Sequence edits in a minibinder against Thermotogae chorismate mutase

The target is chorismate mutase from Thermotogae.

Target sequence: MKAIRGATSIEKDCQEEIRDSVIELMEEIFSRNEITELHSVIFTVTNDITSYNPATAFRKVFNQSDVALLCLYEASFENSPGGIIRVLLHCESETKNFVYLRRAKNLRPDKVQAGDSKA

Starting minibinder, 66 residues: GQTVSLEPKSVAELIDALEEIVEQHMENGPVDVIEVSWEPEDEDLEEIAAFLQQAFRNNGIELRIH

Co-folded model of the target and the binder:
């Protein structure tokens, strides 16, 4: 059993872009990993993503009826990157290759901590 | 706020229960703490637990896994 991470970004808060970004991210994760069974998928989104739930997009496109799904908001502050969708898969896989696409390639712990300083 | 206790038998059962609590948090008032009686048995399960704890903390909910 493996925990596999990924993330991507969107530029417009709309259903089509959220769906397309989830498809792109999940297809790349499935392409880079030998996943034989998917148990659960956890999404987080920055709070500027309000128009469509990425978990709904995933279920409709990938038709995964038995997969446990959860979506939560990530805290966003003035200097935090916006439009971020993160994912964590719990699966049976021979590999554990993480996938970061688009602006998500630039994710850093210090950017998350910089957001916390406004609290 | 409220404290909720869970005793899941699997990660999938835990995730389903957490999703329901998130919906209740929206409808029935804030949940502050979720106590989970679940022992991650390997490094990948520990990573999932840590990810969940961080994600819930970002939403104002402390997830305690024992």
């Amino acid at each position: 059993m493996k925990a596999i991470r990924g993330a991507t970004s969107i530029e417009k808060d709309c259903q089509e872009e959220i769906r397309d970004s989830v498809i792109e991210l999940m297809e790349e994760i499935f392409s880079r990993n030998e996943i034989t069974e998917l148990h659960s998928v956890i999404f987080t989104v920055t709070n500027d993503i309000t128009s469509y739930n990425p978990a709904t997009a995933f279920r409709k496109v990938f038709n995964q009826s038995d997969v446990a799904l959860l979506c939560l908001y990530e805290a966003s502050f003035e200097n935090s990157p916006g439009g971020i969708i993160r994912v964590l898969l719990h699966c049976e896989s021979e590999t554990k290759n993480f996938v970061y696409l688009r602006r998500a390639k630039n994710l850093r712990p210090d950017k998350v901590q910089a957001g916390d300083s406004k609290a | 706020g409220q404290t909720v206790s869970l005793e899941p038998k699997s990660v999938a059962e835990l995730i389903d229960a957490l999703e329901e609590i998130v919906e209740q948090h929206m409808e029935n008032g804030p949940v502050d703490v979720i106590e989970v009686s679940w022992e991650p048995e390997d490094e990948d399960l520990e990573e999932i637990a840590a990810f969940l704890q961080q994600a819930f903390r970002n939403n104002g909910i402390e997830l305690r896994i024992h």

All structures and effects on binding described here are inferred by computation, and none has been measured.

The first mutant carries D42F, in a loop of the binder, and is predicted to leave binding about the same. The edit exchanges a small acidic side chain for an aromatic ring, but the binder cannot be placed reliably on the target with either residue. The starting design is retained.

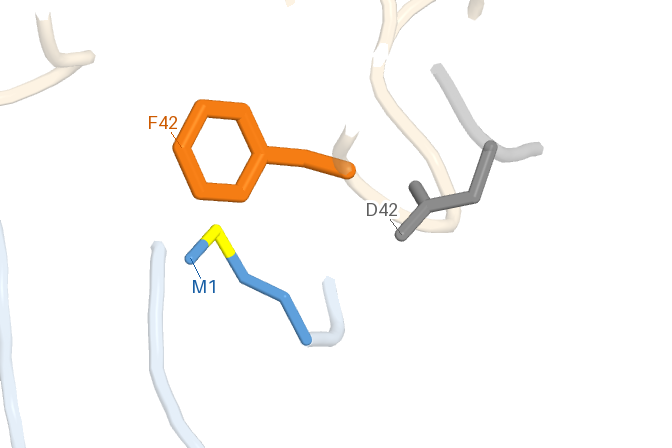
D42F near target Met1, with the old binder laid onto the new pose; in all close-ups the old side chain is gray, the new one orange and target residues blue. Here and below, any dashes link polar atoms that lie close in one sampled model; the discussion ignores those that don't recur across predictions.

V22L, in the binder's first helix, is neither favored nor disfavored by the calculation. Leucine keeps the position hydrophobic and extends its reach, yet the binding mode remains uncertain, so there are no dependable contacts to compare. The edit is not kept.

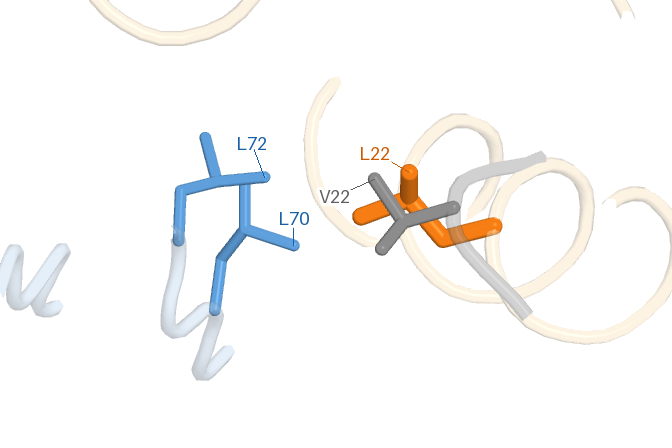
The binder's V22L edit, shown with target Leu70 and Leu72.

A12M, also in the first helix, has little predicted effect on binding. Whereas binder Ala12 has no defined partner, the long, flexible methionine is modelled against target His39. This contact brings no clear advantage, and the starting sequence remains the best design so far.

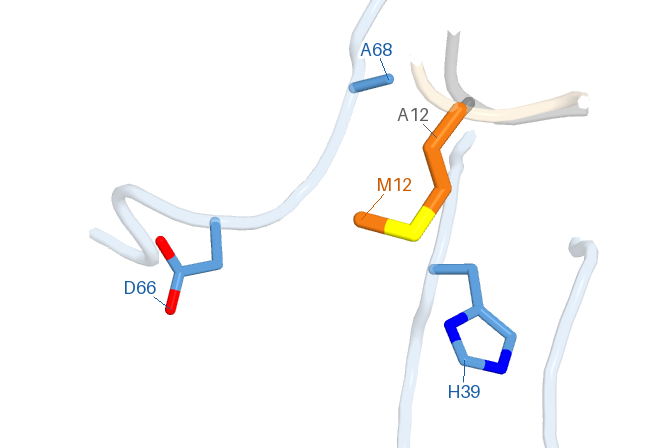
A12M with target His39, Asp66 and Ala68.

The L18D mutant is predicted to weaken binding. Neither version docks in a trustworthy way, so contacts do not explain the result. One possibility is that aspartate, which is charged and a poor helix former, destabilizes the binder's first helix where leucine supports it. The leucine stays.

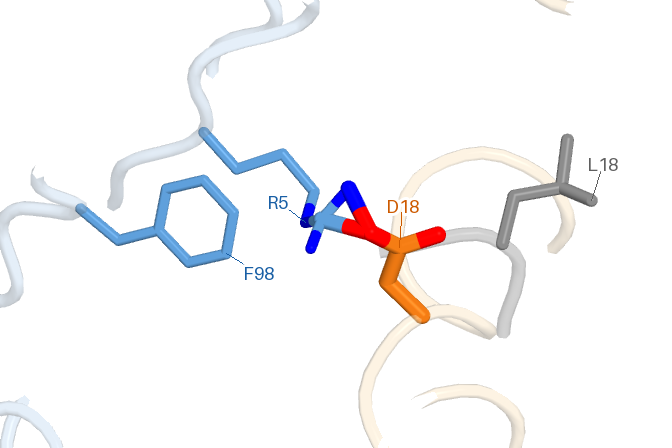
L18D with target Arg5 and Phe98, the old binder superimposed on the new pose.

In the binder's second helix, E47W leaves predicted binding essentially unchanged. Replacing glutamate with tryptophan removes a negative charge and offers a broad aromatic surface, but the placement of the binder is as uncertain as before. The edit is set aside.

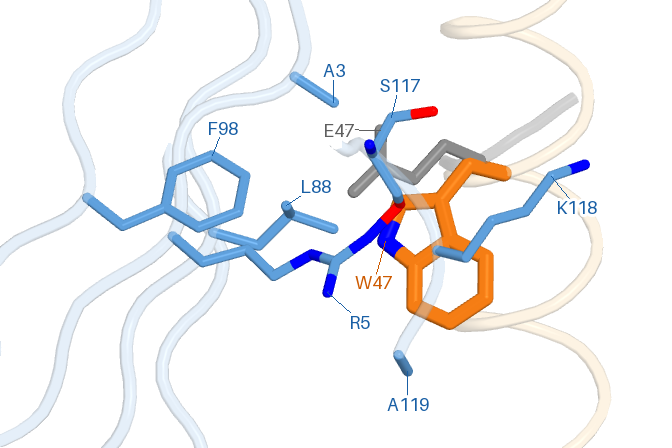
E47W with target Ala3, Arg5, Leu88, Phe98, Ser117, Lys118 and Ala119.

F51A, further along the second helix, makes no appreciable difference to the calculation. The complex is poorly defined with or without the aromatic ring, so this result says little about what the ring could contribute to a settled interface. Binder Phe51 is retained.

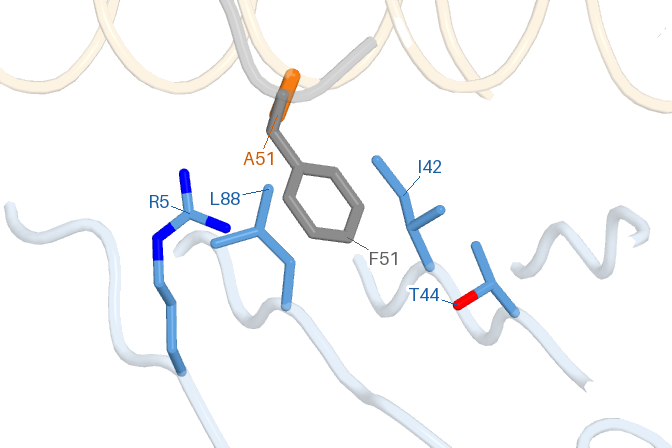
F51A with target Arg5, Ile42, Thr44 and Leu88.

The next mutant combines I15V in the first helix with N58A in the second, and is predicted to strengthen binding. Where the starting design has no reliable placement, binder Val15 now rests against target Ser40, Ile42, Ala68 and Leu69, all in strands, and binder Ala58 meets target Glu74 and Ala75 in a loop. Both edits shorten a side chain, which may let the helices approach the target more closely. Neither is tested alone, so the gain belongs to the pair. This mutant becomes the best design so far.

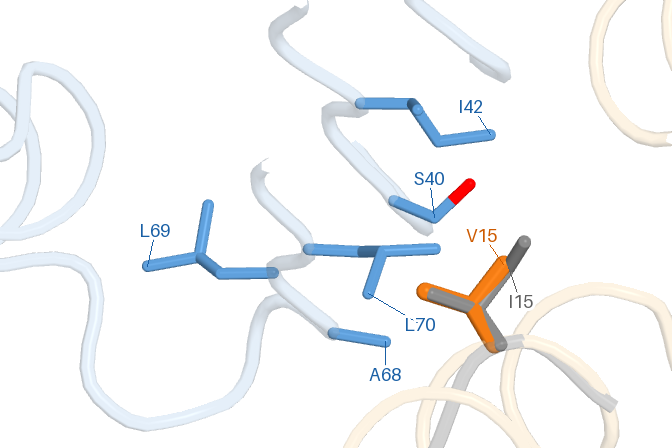
I15V with target Ser40, Ile42, Ala68, Leu69 and Leu70.

On that background, V15Q is predicted to impair binding severely. The contacts of binder Val15 with target Ser40, Ile42, Ala68 and Leu69 give way to a complex that can no longer be modelled with confidence. Glutamine is longer than valine and ends in a polar amide, and either feature could be a poor match for this largely nonpolar patch. Valine is kept.

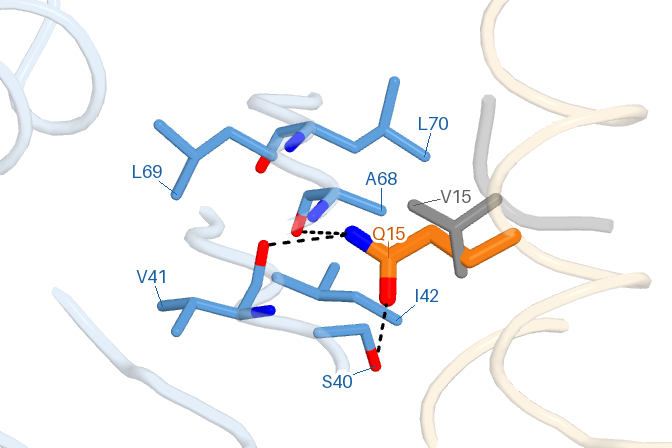
V15Q with target Ser40, Val41, Ile42, Ala68, Leu69 and Leu70.

E19D, in the first helix, is favored by the calculation. Binder residue 19 lies against target Leu70 both as glutamate and as aspartate, so the contacts give no direct explanation. The charge is preserved while the side chain loses a methylene group, and the shorter residue may simply fit better beside the target strand. The edit is carried forward.

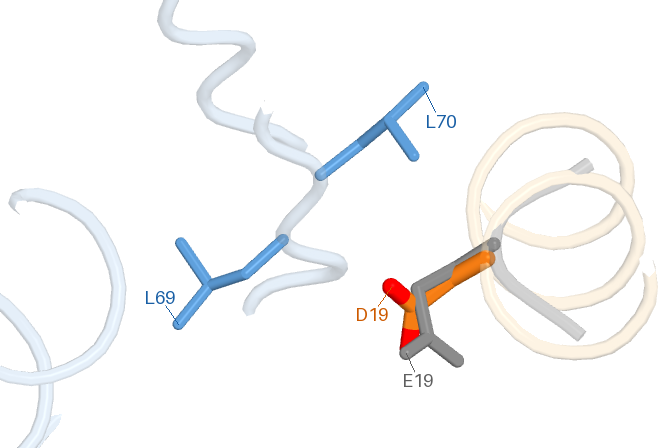
E19D beside target Leu69 and Leu70.

With V15L, binding is predicted to diminish sharply. The seating of binder Val15 on target Ser40, Ile42, Ala68 and Leu69 is again replaced by an uncertain binding mode. Because leucine is hydrophobic, polarity alone cannot account for the results at this position. Leucine, glutamine and the original isoleucine are all larger than valine, which suggests a site with little spare room. The edit is discarded.

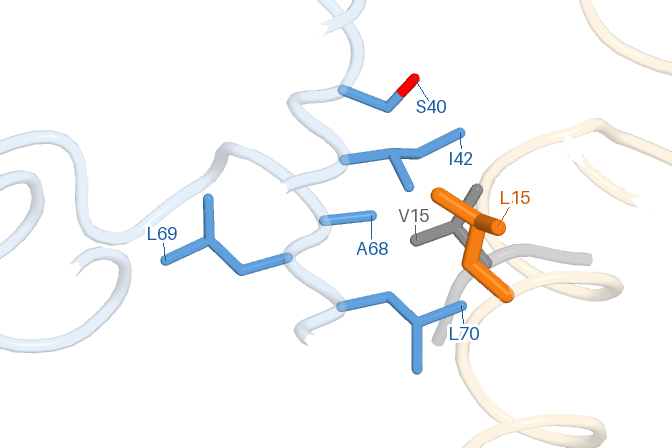
V15L with target Ser40, Ile42, Ala68, Leu69 and Leu70.

The H25Q mutant is predicted to improve binding. Neither histidine nor glutamine at this first-helix position touches the target consistently, although binder Asp42 gains a contact with target Met1 elsewhere. The benefit is presumably indirect, perhaps reflecting the greater tendency of glutamine to form a helix. H25Q joins the best design so far.

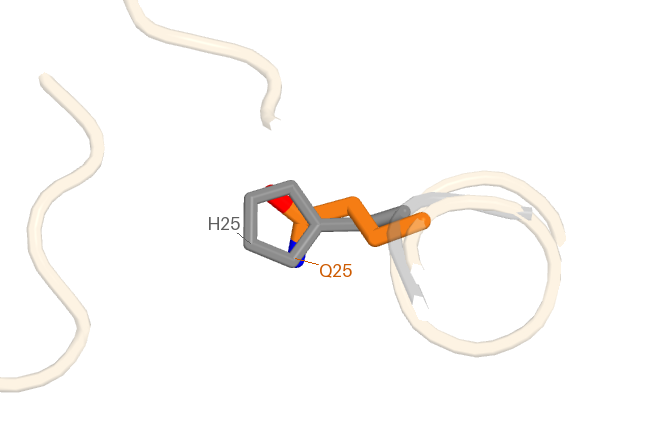
H25Q on the binder, with no target residue close enough to be drawn.

I48V, in the second helix, is predicted to boost binding. Binder Ile48 contacts target Ala3, Leu88 and His90, whereas valine keeps only His90, and binder Val15 also loses its contact with target Ser40. Added contact therefore cannot explain the gain. Removing a methyl group may relieve crowding against the target strands while keeping the position hydrophobic. The edit is adopted.

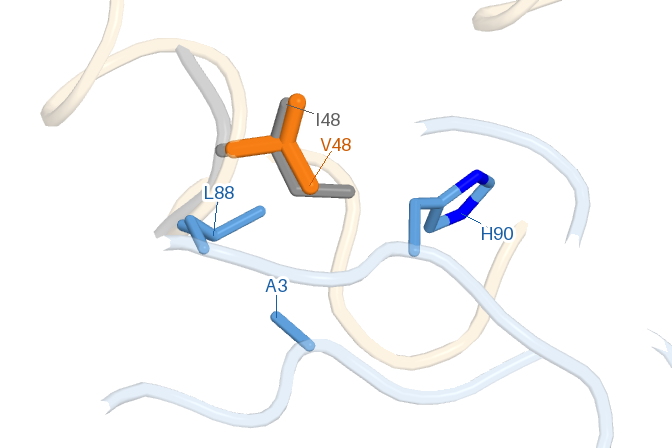
I48V with target Ala3, Leu88 and His90.

V22A is disfavored by the calculation. Binder Val22, in the first helix, only grazes target Leu72, and alanine makes no persistent contact at all. Binder Asn59 also ceases to lean on target Tyr73. The valine may thus help to position neighboring parts of the interface despite its marginal direct contact, a role compatible with the earlier neutral result for leucine. Valine stays in place.

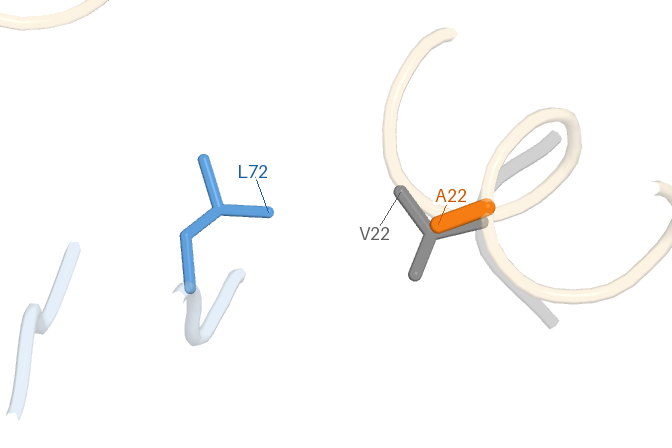
V22A near target Leu72.

Together, D42L in the loop and F56D in the second helix are predicted to weaken binding greatly. In the best design so far, binder Asp42 lies against target Met1 and His90, hydrogen bonding to the backbone of the former and also to the latter, while binder Phe56 covers target Leu70 and Leu72. Neither replacement maintains a contact. Elsewhere, binder Asp19 parts from target Leu70 and binder Val48 from target His90, while binder Val15 regains target Ser40 and binder Phe51 reaches target Arg86 and Val87, suggesting a shifted interface. A leucine side chain cannot form hydrogen bonds, and aspartate is ill suited to a leucine-rich surface, but the two effects cannot be separated. Both edits are dropped.

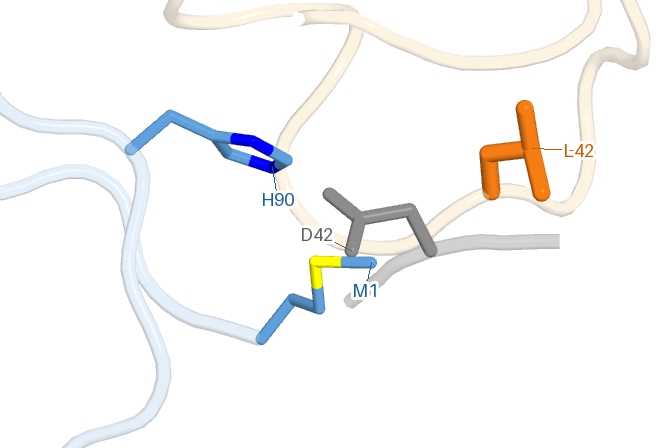
D42L with target Met1 and His90.

A55L, in the second helix, is strongly disfavored by the calculation. Binder Ala55 sits against target Leu72, and leucine keeps that contact while extending to target Thr44. Binder Ala12 and Val15 also pick up target His39 and Ser40, respectively. However, binder Leu18 loses target Leu70, and binder Asn59 no longer rests on target Tyr73. The bulkier side chain probably pushes the binder out of a close fit that the new contacts do not replace. Alanine is retained.

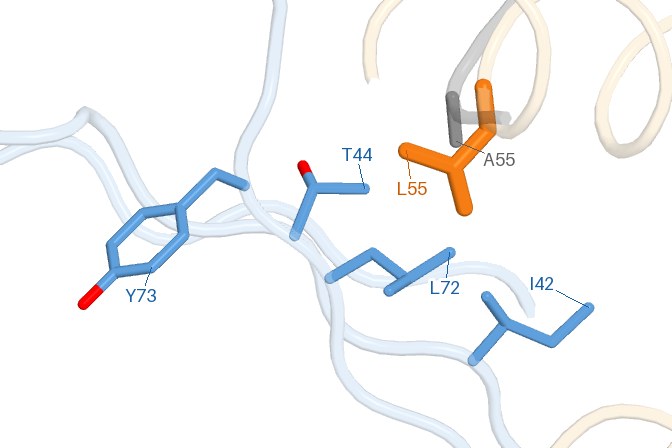
A55L with target Ile42, Thr44, Leu72 and Tyr73.

The F51I mutant is predicted to impair binding by a wide margin. The ring of binder Phe51 spans target Ile42, Thr44 and Leu88, whereas isoleucine reaches only Leu88. Binder Leu18 and Glu47 separate from target Leu70 and Ala3, respectively, and the hydrogen bond from binder Asp42 to target His90 disappears. Binder Ala12 and Val15 again gain target His39 and Ser40. A branched aliphatic side chain apparently cannot cover the strands as a flat ring does. The earlier tolerance of F51A is consistent with this, since that binder had no settled interface to lose. Phenylalanine is kept.

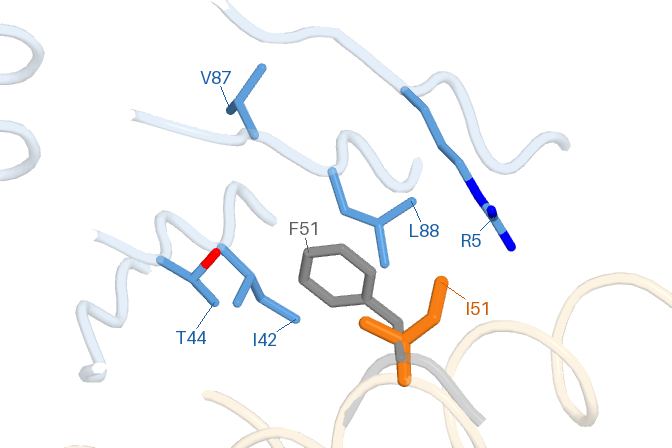
F51I with target Arg5, Ile42, Thr44, Val87 and Leu88.

L45E, near the start of the second helix, is predicted to strengthen binding. Binder Leu45 has no lasting contact with the target, and glutamate only brushes target His90. Nearby, binder Asp44 gains target Met1 and binder Val48 gains target Leu88, while binder Asp42 loses its hydrogen bond to target His90. Acidic residues often stabilize the amino-terminal end of a helix, so the benefit may come from better seating of this segment more than from the glutamate's own contact. The edit is kept.

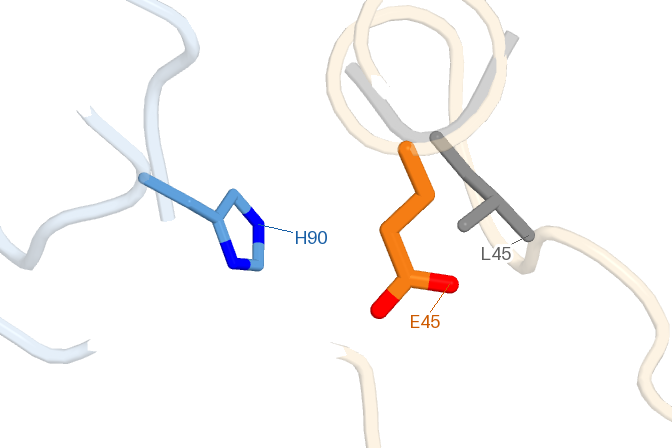
L45E near target His90.

The best design overall carries I15V, E19D, H25Q, L45E, I48V and N58A. It is predicted to bind far better than the starting design, and its interface is modelled with confidence.

Final sequence: GQTVSLEPKSVAELVDALDEIVEQQMENGPVDVIEVSWEPEDEDEEEVAAFLQQAFRANGIELRIH

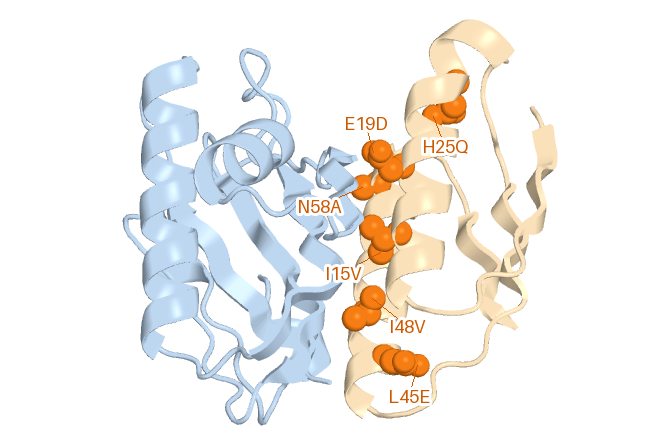
The whole final complex, with the target in pale blue, the binder in pale orange and the side chains that differ from the start as orange spheres.

For this target, the predictions favor a binder that lays two helices across the largely hydrophobic face of the strands. On the first helix, the key feature is a compact nonpolar side chain at binder position 15, where valine fits against target Ile42, Ala68 and Leu69. Around it, binder Val11 meets target His90 and binder Asp16 meets target Ala68. At binder position 19, beside target Leu70, the shorter aspartate is preferred to glutamate.

On the second helix, the favored pattern alternates aromatic rings with small residues. Binder Phe51 covers target Ile42, Thr44 and Leu88, and binder Phe56 covers target Leu70 and Leu72, although the latter ring is never tested alone. Binder Leu52 adds contact with target Ile42. The smaller binder residues are Val48 against target Leu88 and His90, Ala55 against target Leu72, and Ala58 against target Glu74 and Ala75. Polar interactions flank this core in the model. At one end, binder Asp44 and Glu47 form salt bridges with target Lys96, and the aspartate also hydrogen bonds to the backbone of target Ala3. At the other, binder Asn59 hydrogen bonds to the backbone of target Tyr73. Glutamine at binder position 25 and glutamate at 45 are favored despite little or no direct contact.

The predictions argue against enlarging binder Val15 or Ala55, removing the ring at position 51, trimming position 22 to alanine, placing aspartate at 18, or combining D42L with F56D. They favor side chains sized to the available space, and extra bulk or extra contact is no assurance of stronger predicted binding.